Mutating a minibinder against a DUF3168 protein

The target is a DUF3168 domain-containing protein from Pseudonocardiaceae: MRTVSEAAQQIETALKTVDKLRLYQLDDDDIDPPGLVLGPPQLTWDGYGPAPTTATFLVFLVVAVDERALERLWQFVGPVAAALDTVQDAVVQSADPGAYPAGSQNLPCYSLSVEVSL

The starting design is an 85-residue minibinder: GGFLFEEVEVKGEIEEVKRKVLKFIKKDKELKEAYERSRKKKKGIQLWIEVSKKGRLYIMIKGKDLKKMEKLMKKVKKFAKKEFQ

In silico complex, binder last:
Amino acid sequence: MRTVSEAAQQIETALKTVDKLRLYQLDDDDIDPPGLVLGPPQLTWDGYGPAPTTATFLVFLVVAVDERALERLWQFVGPVAAALDTVQDAVVQSADPGAYPAGSQNLPCYSLSVEVSL
Amino acid sequence: GGFLFEEVEVKGEIEEVKRKVLKFIKKDKELKEAYERSRKKKKGIQLWIEVSKKGRLYIMIKGKDLKKMEKLMKKVKKFAKKEFQ
């Protein structure tokens, strides 16, 4: 059993092992892509208690805006998913293409959904 | 499926902003249903929010119907800009 905060820390620890991808905080203004951002989890209650029973974390894999953006996303998504798979009771559910707001521009990204039992 | 992630700069105390945004969400049928689907992890359009220490409202919407998701996103962003800026 673990709290949301403990699960987040375990996810962060795993993400810090991914080569060439710096982990940034959600509120960081100075992202130098490529990089990773741990986003706000979707919390689920399927029990009777006040504590959430599942957290689905968003992991943003962001890359620079350029002609190779999609190629870069494809090169990094596997290693990121592999690192996340090392976290106890964590399952990478999907990687969805999108845009990450980074100051004056939106960076191309994959948003990986990582379901964690708490 | 698709995923929308937006931020809005907001002024106000974190918990009060969150409470007001959730109150707005619960008054609109479609937003309320998306929010409840997120809490129960049910299929369909799901919506959740977070307010950061730096005064940013983050809005996340997941689902398959991008047009409907964009409509819902616009509703929350419009409310937040009107209420907190």

The site lies mostly on the target's strands, with hydrophobic L26, L58, F60 and Y100, polar Q42, D96 and S111, and a loop carrying acidic D27 and D29. The binder meets it with three strands, its second helix and nearby loops.

All structures and binding changes here come from computation, with nothing measured at the bench. Each round makes one mutation in the binder and compares it with the parent, the best design so far.

What does K62E, a charge reversal on the binder's third strand, do?

Prediction: The variant is a much poorer predicted binder. K62 only grazes the target's S94, D96 and S113, and the mutant cannot be placed reliably. Glutamate may be repelled by D96.

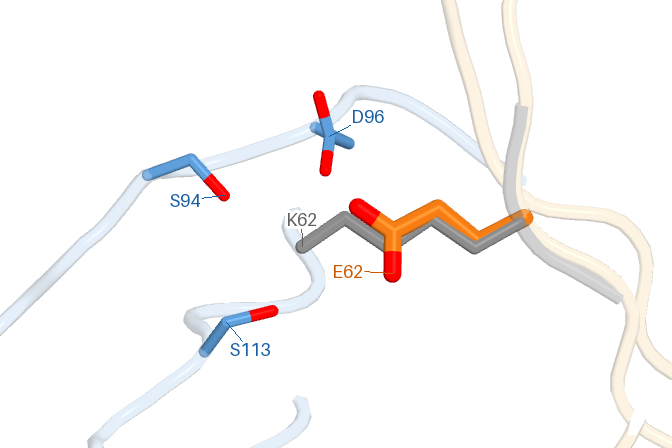
K62E overlaid on the parent's pose near target S94, D96 and S113, with the old side chain gray, the new one orange and target residues blue. Only one of the repeated predictions is pictured each time, with dashes for its possible hydrogen bonds; a bond that most other predictions lack is treated as absent in the text.

How does a small, neutral residue fare there, with K62S?

Prediction: Predicted affinity is far lower, again without a dependable pose. Repulsion cannot explain serine's result, so the lysine itself probably contributes, perhaps through attraction to D96.

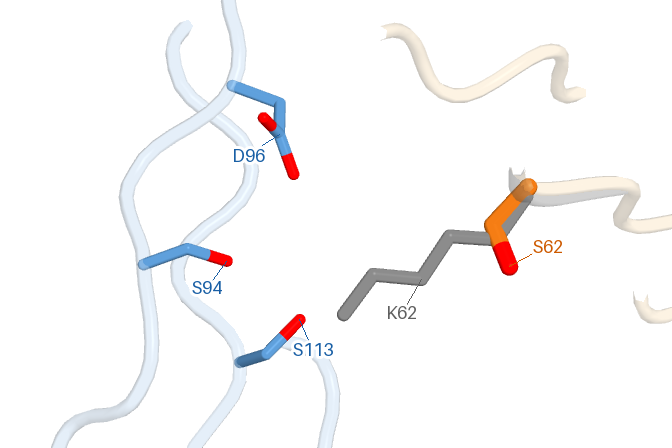
K62S overlaid on the parent's pose near target S94, D96 and S113.

What about K54N, in the loop between the binder's second and third strands?

Prediction: The mutation is computed to be unfavorable. K54 rests against the target's D27 and hydrogen bonds to its backbone. The mutant's placement is uncertain, but losing a positive charge beside an acidic loop is a plausible cost.

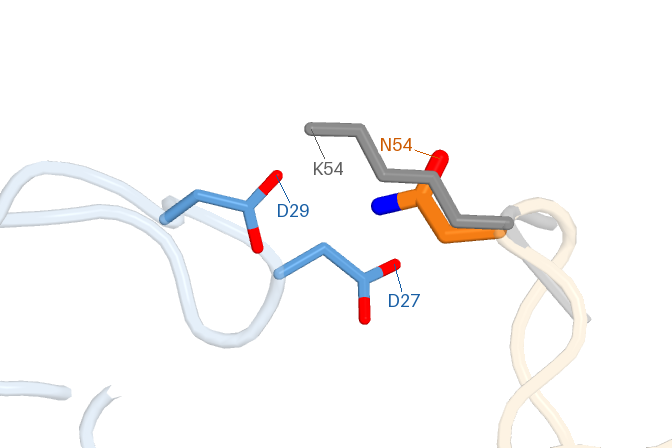
K54N overlaid on the parent's pose beside target D27 and D29.

And if that lysine becomes an acid, with K54E?

Prediction: This is predicted to be very harmful, and no reliable pose emerges. A negative charge costs more than a neutral amide, consistent with repulsion from the target's D27 and D29.

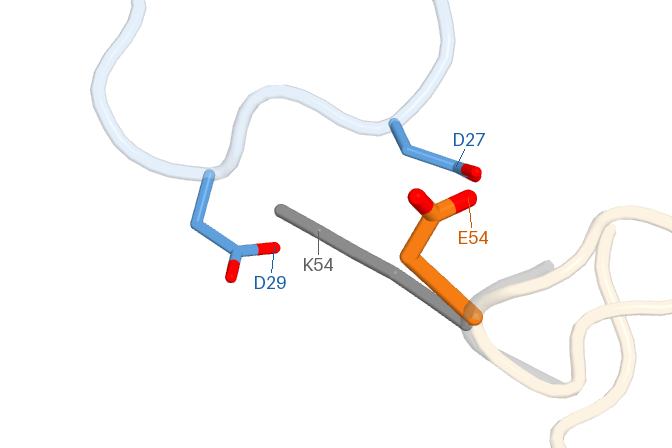
K54E overlaid on the parent's pose beside target D27 and D29.

What happens when M60Y puts an aromatic ring on the third strand?

Prediction: Predicted affinity is much higher, and this becomes the parent. Methionine lay against the target's P40, whereas tyrosine contacts L58, F60 and S111 and hydrogen bonds to S111. A ring tipped with a hydroxyl seems well suited to a hydrophobic patch bordered by serine.

Other binder residues adjust. F3 leaves the target's L58 for D96 and P97, gaining a backbone hydrogen bond with P97, while S38 and R39 lose their backbone bonds to the target's Q42 and W45.

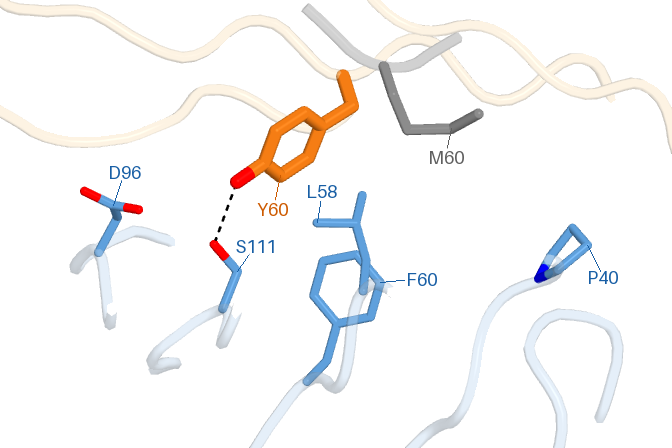
M60Y with target P40, L58, F60, D96 and S111.

What does Y58N do, two positions back along that strand?

Prediction: It is computed to be strongly unfavorable. Y58 leans on the target's L26 and hydrogen bonds to the L26 backbone and to D27. The mutant has no trustworthy pose, but asparagine is probably too short to do both jobs.

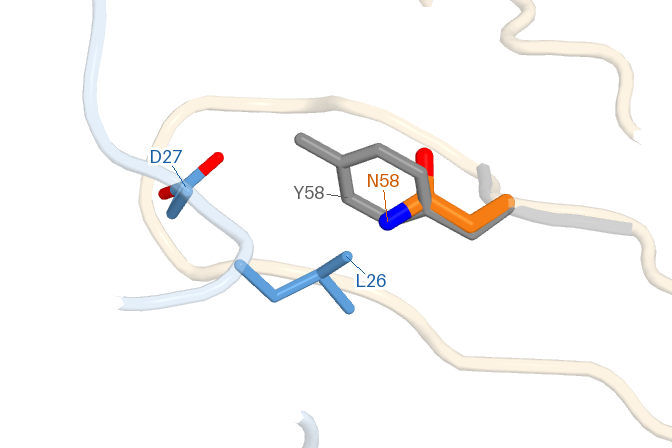
Y58N overlaid on the parent's pose near target L26 and D27.

How does E7Y, on the first strand, compare?

Prediction: The variant is a better predicted binder and is carried forward. Glutamate hardly reached the target's P101, while tyrosine settles against it, as aromatic rings often do with proline. That apparently outweighs the loss of binder K41's packing on target T56, and of S52's packing and R56's hydrogen bond at target D27.

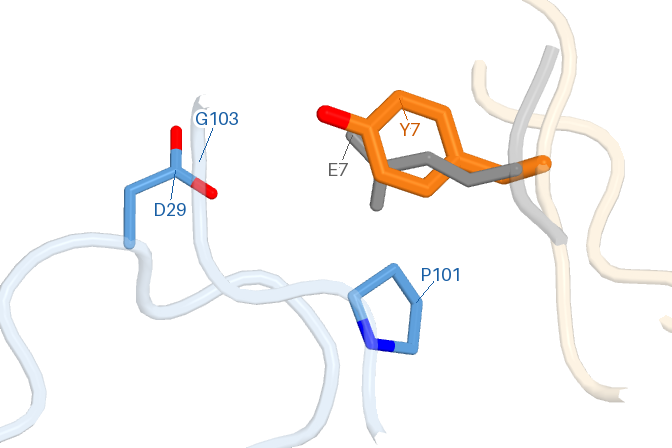
E7Y with target D29, P101 and G103.

What comes of K54R, which keeps the loop's positive charge?

Prediction: The swap is predicted to be harmless but no improvement, so the parent stays. Lysine here simply lies against the target's D27. Arginine adds a hydrogen bond to that residue's backbone and a salt bridge with D29. Together with the earlier rounds, this suggests that the charge matters more than the added contacts.

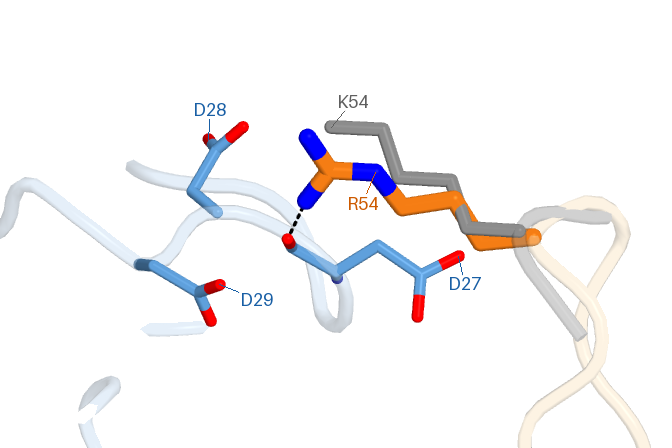
K54R beside target D27, D28 and D29.

What if F3R brings a charge to the first strand?

Prediction: Predicted affinity is far lower. F3 nestles among the target's F60, D96 through A99, C109 and S111, with its backbone bonded to P97. Arginine trades most of that for a salt bridge with D96 and hydrogen bonds to S94, S111 and S113. The binder's helix regains contacts, but its Y60 and K62 lose some. The new polar bonds seem a poor replacement for the ring's fit.

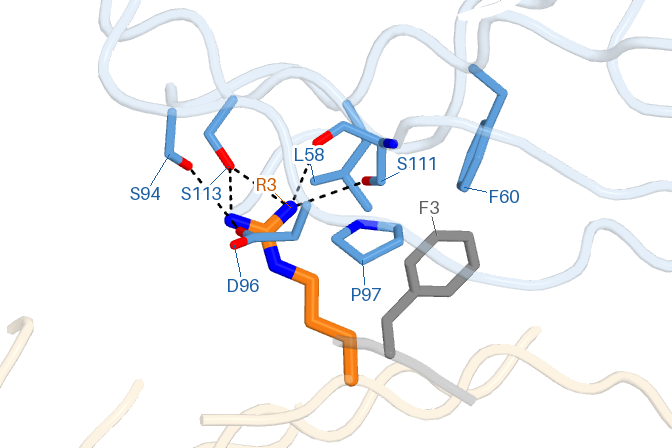
F3R with target F60, S94, D96, P97, S111 and S113.

How does the smaller, uncharged F3N fare?

Prediction: It is a poorer predicted binder. Asparagine keeps the backbone pairing with the target's P97 and hydrogen bonds to the D96 and P97 backbones. The ring's packing disappears, which probably accounts for the drop.

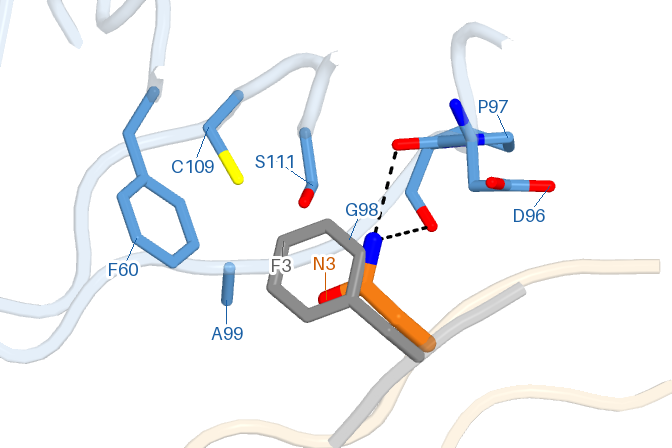
F3N with target F60, D96 through A99, C109 and S111.

What does an added hydroxyl do on the first strand, with F5Y?

Prediction: It is predicted to be very harmful. F5 sits among the target's L26, F60, Y100 and P101. The mutant cannot be positioned with confidence, so the cause is uncertain, but this hydrophobic spot may lack room or a partner for a hydroxyl.

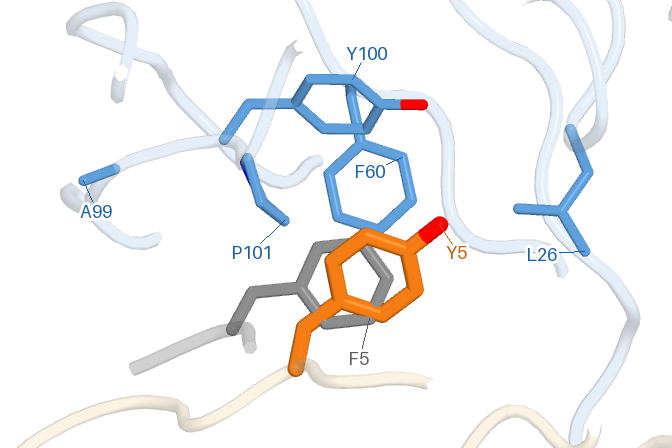
F5Y with target L26, F60, A99, Y100 and P101.

What about F3L, which exchanges one hydrophobic side chain for another?

Prediction: The mutation is computed to be strongly unfavorable. Of phenylalanine's target contacts, leucine retains only F60, and the binder's Y60 loses its hold on target F60 and S111. Hydrophobicity alone appears insufficient without the broad, flat ring.

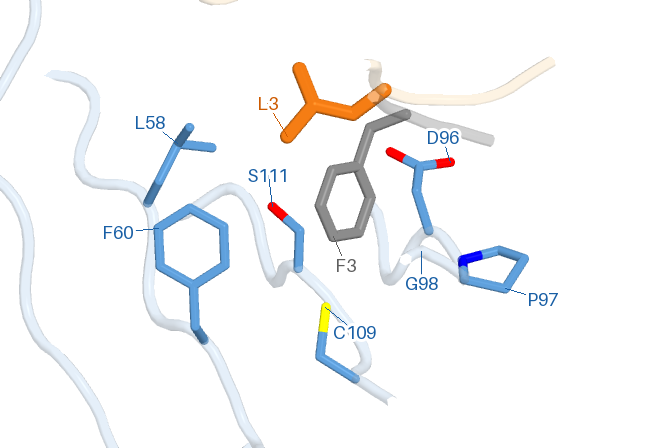
F3L with target L58, F60, D96, P97, C109 and S111.

What happens with W48R, on the second strand?

Prediction: It is predicted to be helpful and joins the parent. Like tryptophan, arginine lies against the target's Q42 and L58, and it adds hydrogen bonds to the backbones of P40 and T56. Its long stem seems to preserve the packing while its tip reaches backbone carbonyls. The binder's F3 also picks up a contact with target Y110.

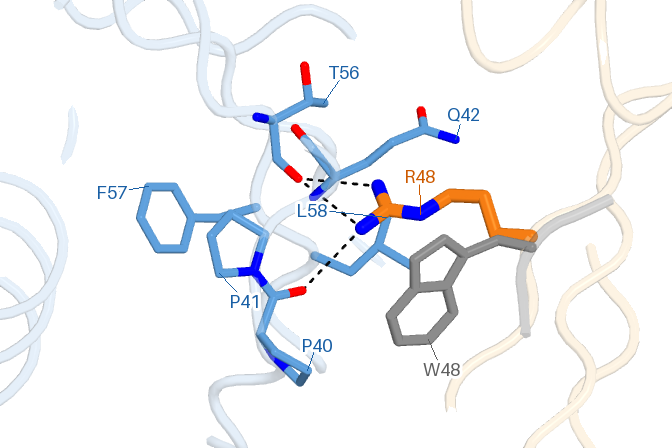
W48R with target P40, Q42, T56 and L58.

How does F3Y, which keeps the ring, compare with this parent?

Prediction: Predicted affinity is much lower. Tyrosine preserves most of the packing and the bond to target P97, and adds a hydrogen bond to the A99 backbone, but loses F60 and Y110. The hydroxyl may shift the ring, though the contacts do not fully explain so large a drop.

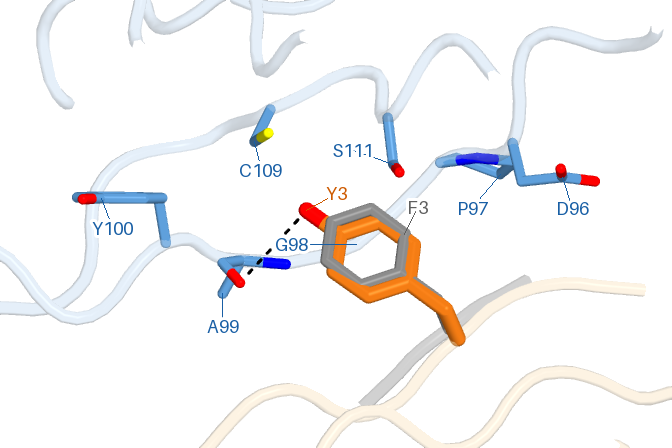
F3Y with target D96 through Y100, C109 and S111.

What does Y58M do on the third strand?

Prediction: The variant is a poorer predicted binder. Methionine still touches the target's L26 but loses the hydrogen bonds that tyrosine now makes to D27's side chain and backbone. As with Y58N, the result suggests this position needs both bulk and a polar tip.

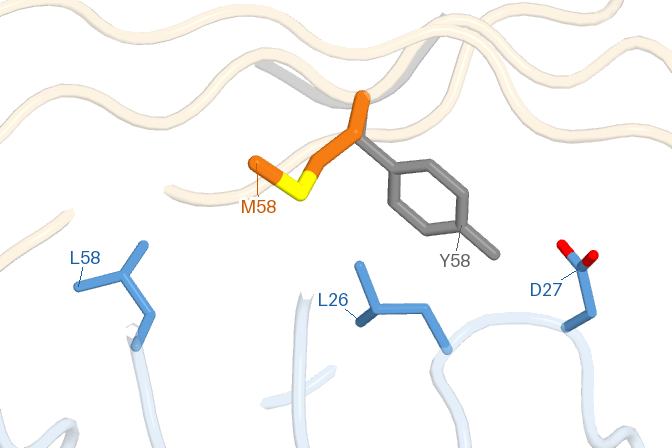
Y58M with target L26, D27 and L58.

What about R56Q, earlier on the same strand?

Prediction: It is computed to be unfavorable. R56 forms salt bridges with the target's D27 and D29, whereas the shorter, neutral glutamine only brushes D27. The lost charge pairing is the likely cause.

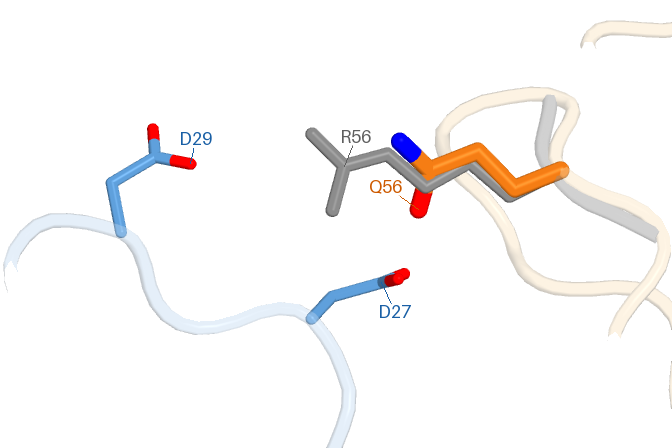
R56Q beside target D27 and D29.

And a nonpolar side chain there, with R56M?

Prediction: Predicted affinity is lower. Methionine also gives up the salt bridges and scarcely meets target D27. Polar and nonpolar replacements both fall short, which points to arginine's charge.

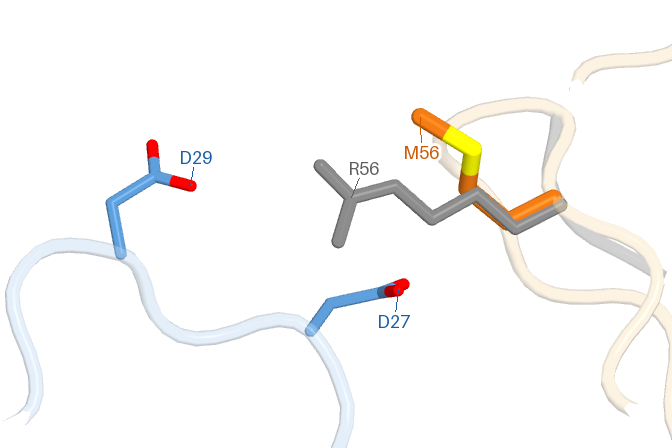
R56M beside target D27 and D29.

How does F3L fare now that the parent carries W48R?

Prediction: It is again predicted to be very harmful. This time leucine keeps the backbone bond with target P97, but its packing shrinks to G98 alone. In either parent, it seems unable to fill phenylalanine's place.

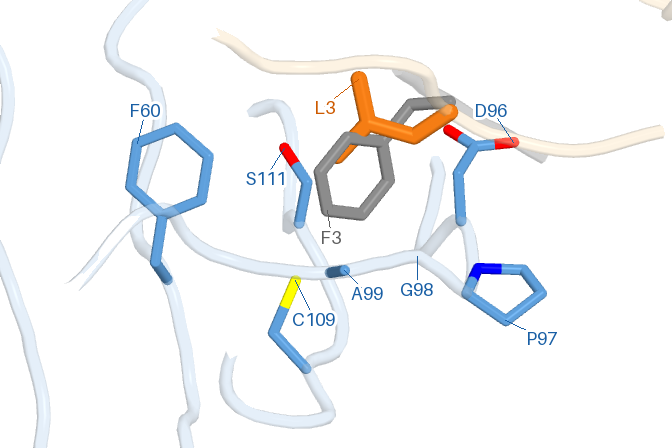
F3L with target F60, D96 through A99, C109 and S111.

The best design carries M60Y, E7Y and W48R. It is a far better predicted binder than the start, with a confidently modelled interface: GGFLFEYVEVKGEIEEVKRKVLKFIKKDKELKEAYERSRKKKKGIQLRIEVSKKGRLYIYIKGKDLKKMEKLMKKVKKFAKKEFQ

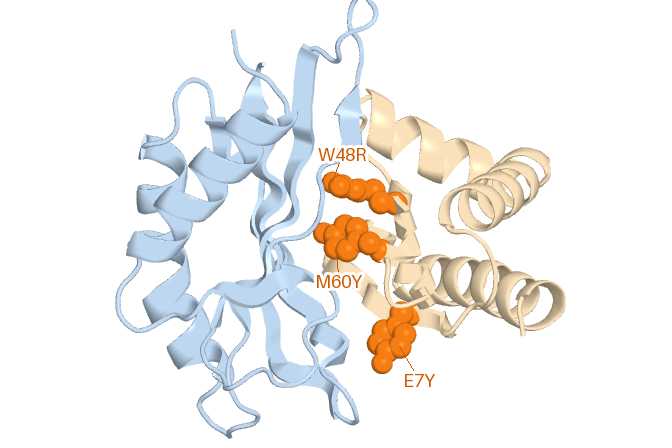
The final complex, with the target pale blue, the binder pale orange and the side chains that differ from the start as orange spheres.

Against this target, the predictions favor an aromatic center. Binder positions 3 and 5 do best as phenylalanine, fitted around the target's F60 and its strand from D96 to P101. Tyrosine suits position 7, against target P101, and positions 58 and 60, where it can both pack and hydrogen bond to target D27 and S111, respectively.

Around that center, they favor long, positively charged side chains: lysine or arginine at 54 and arginine at 56 facing the target's acidic loop, and arginine at 48 reaching the backbone of target P40 and T56. Lysine is preferred at 62, where it ends up forming a salt bridge with target D96 and a hydrogen bond to S94.

The predictions argue against neutralizing or reversing the charge at 54 and 62, neutralizing 56, removing the ring at 3 or 58, or adding a hydroxyl at 3 or 5. New hydrogen bonds appear to help only where close packing is kept too.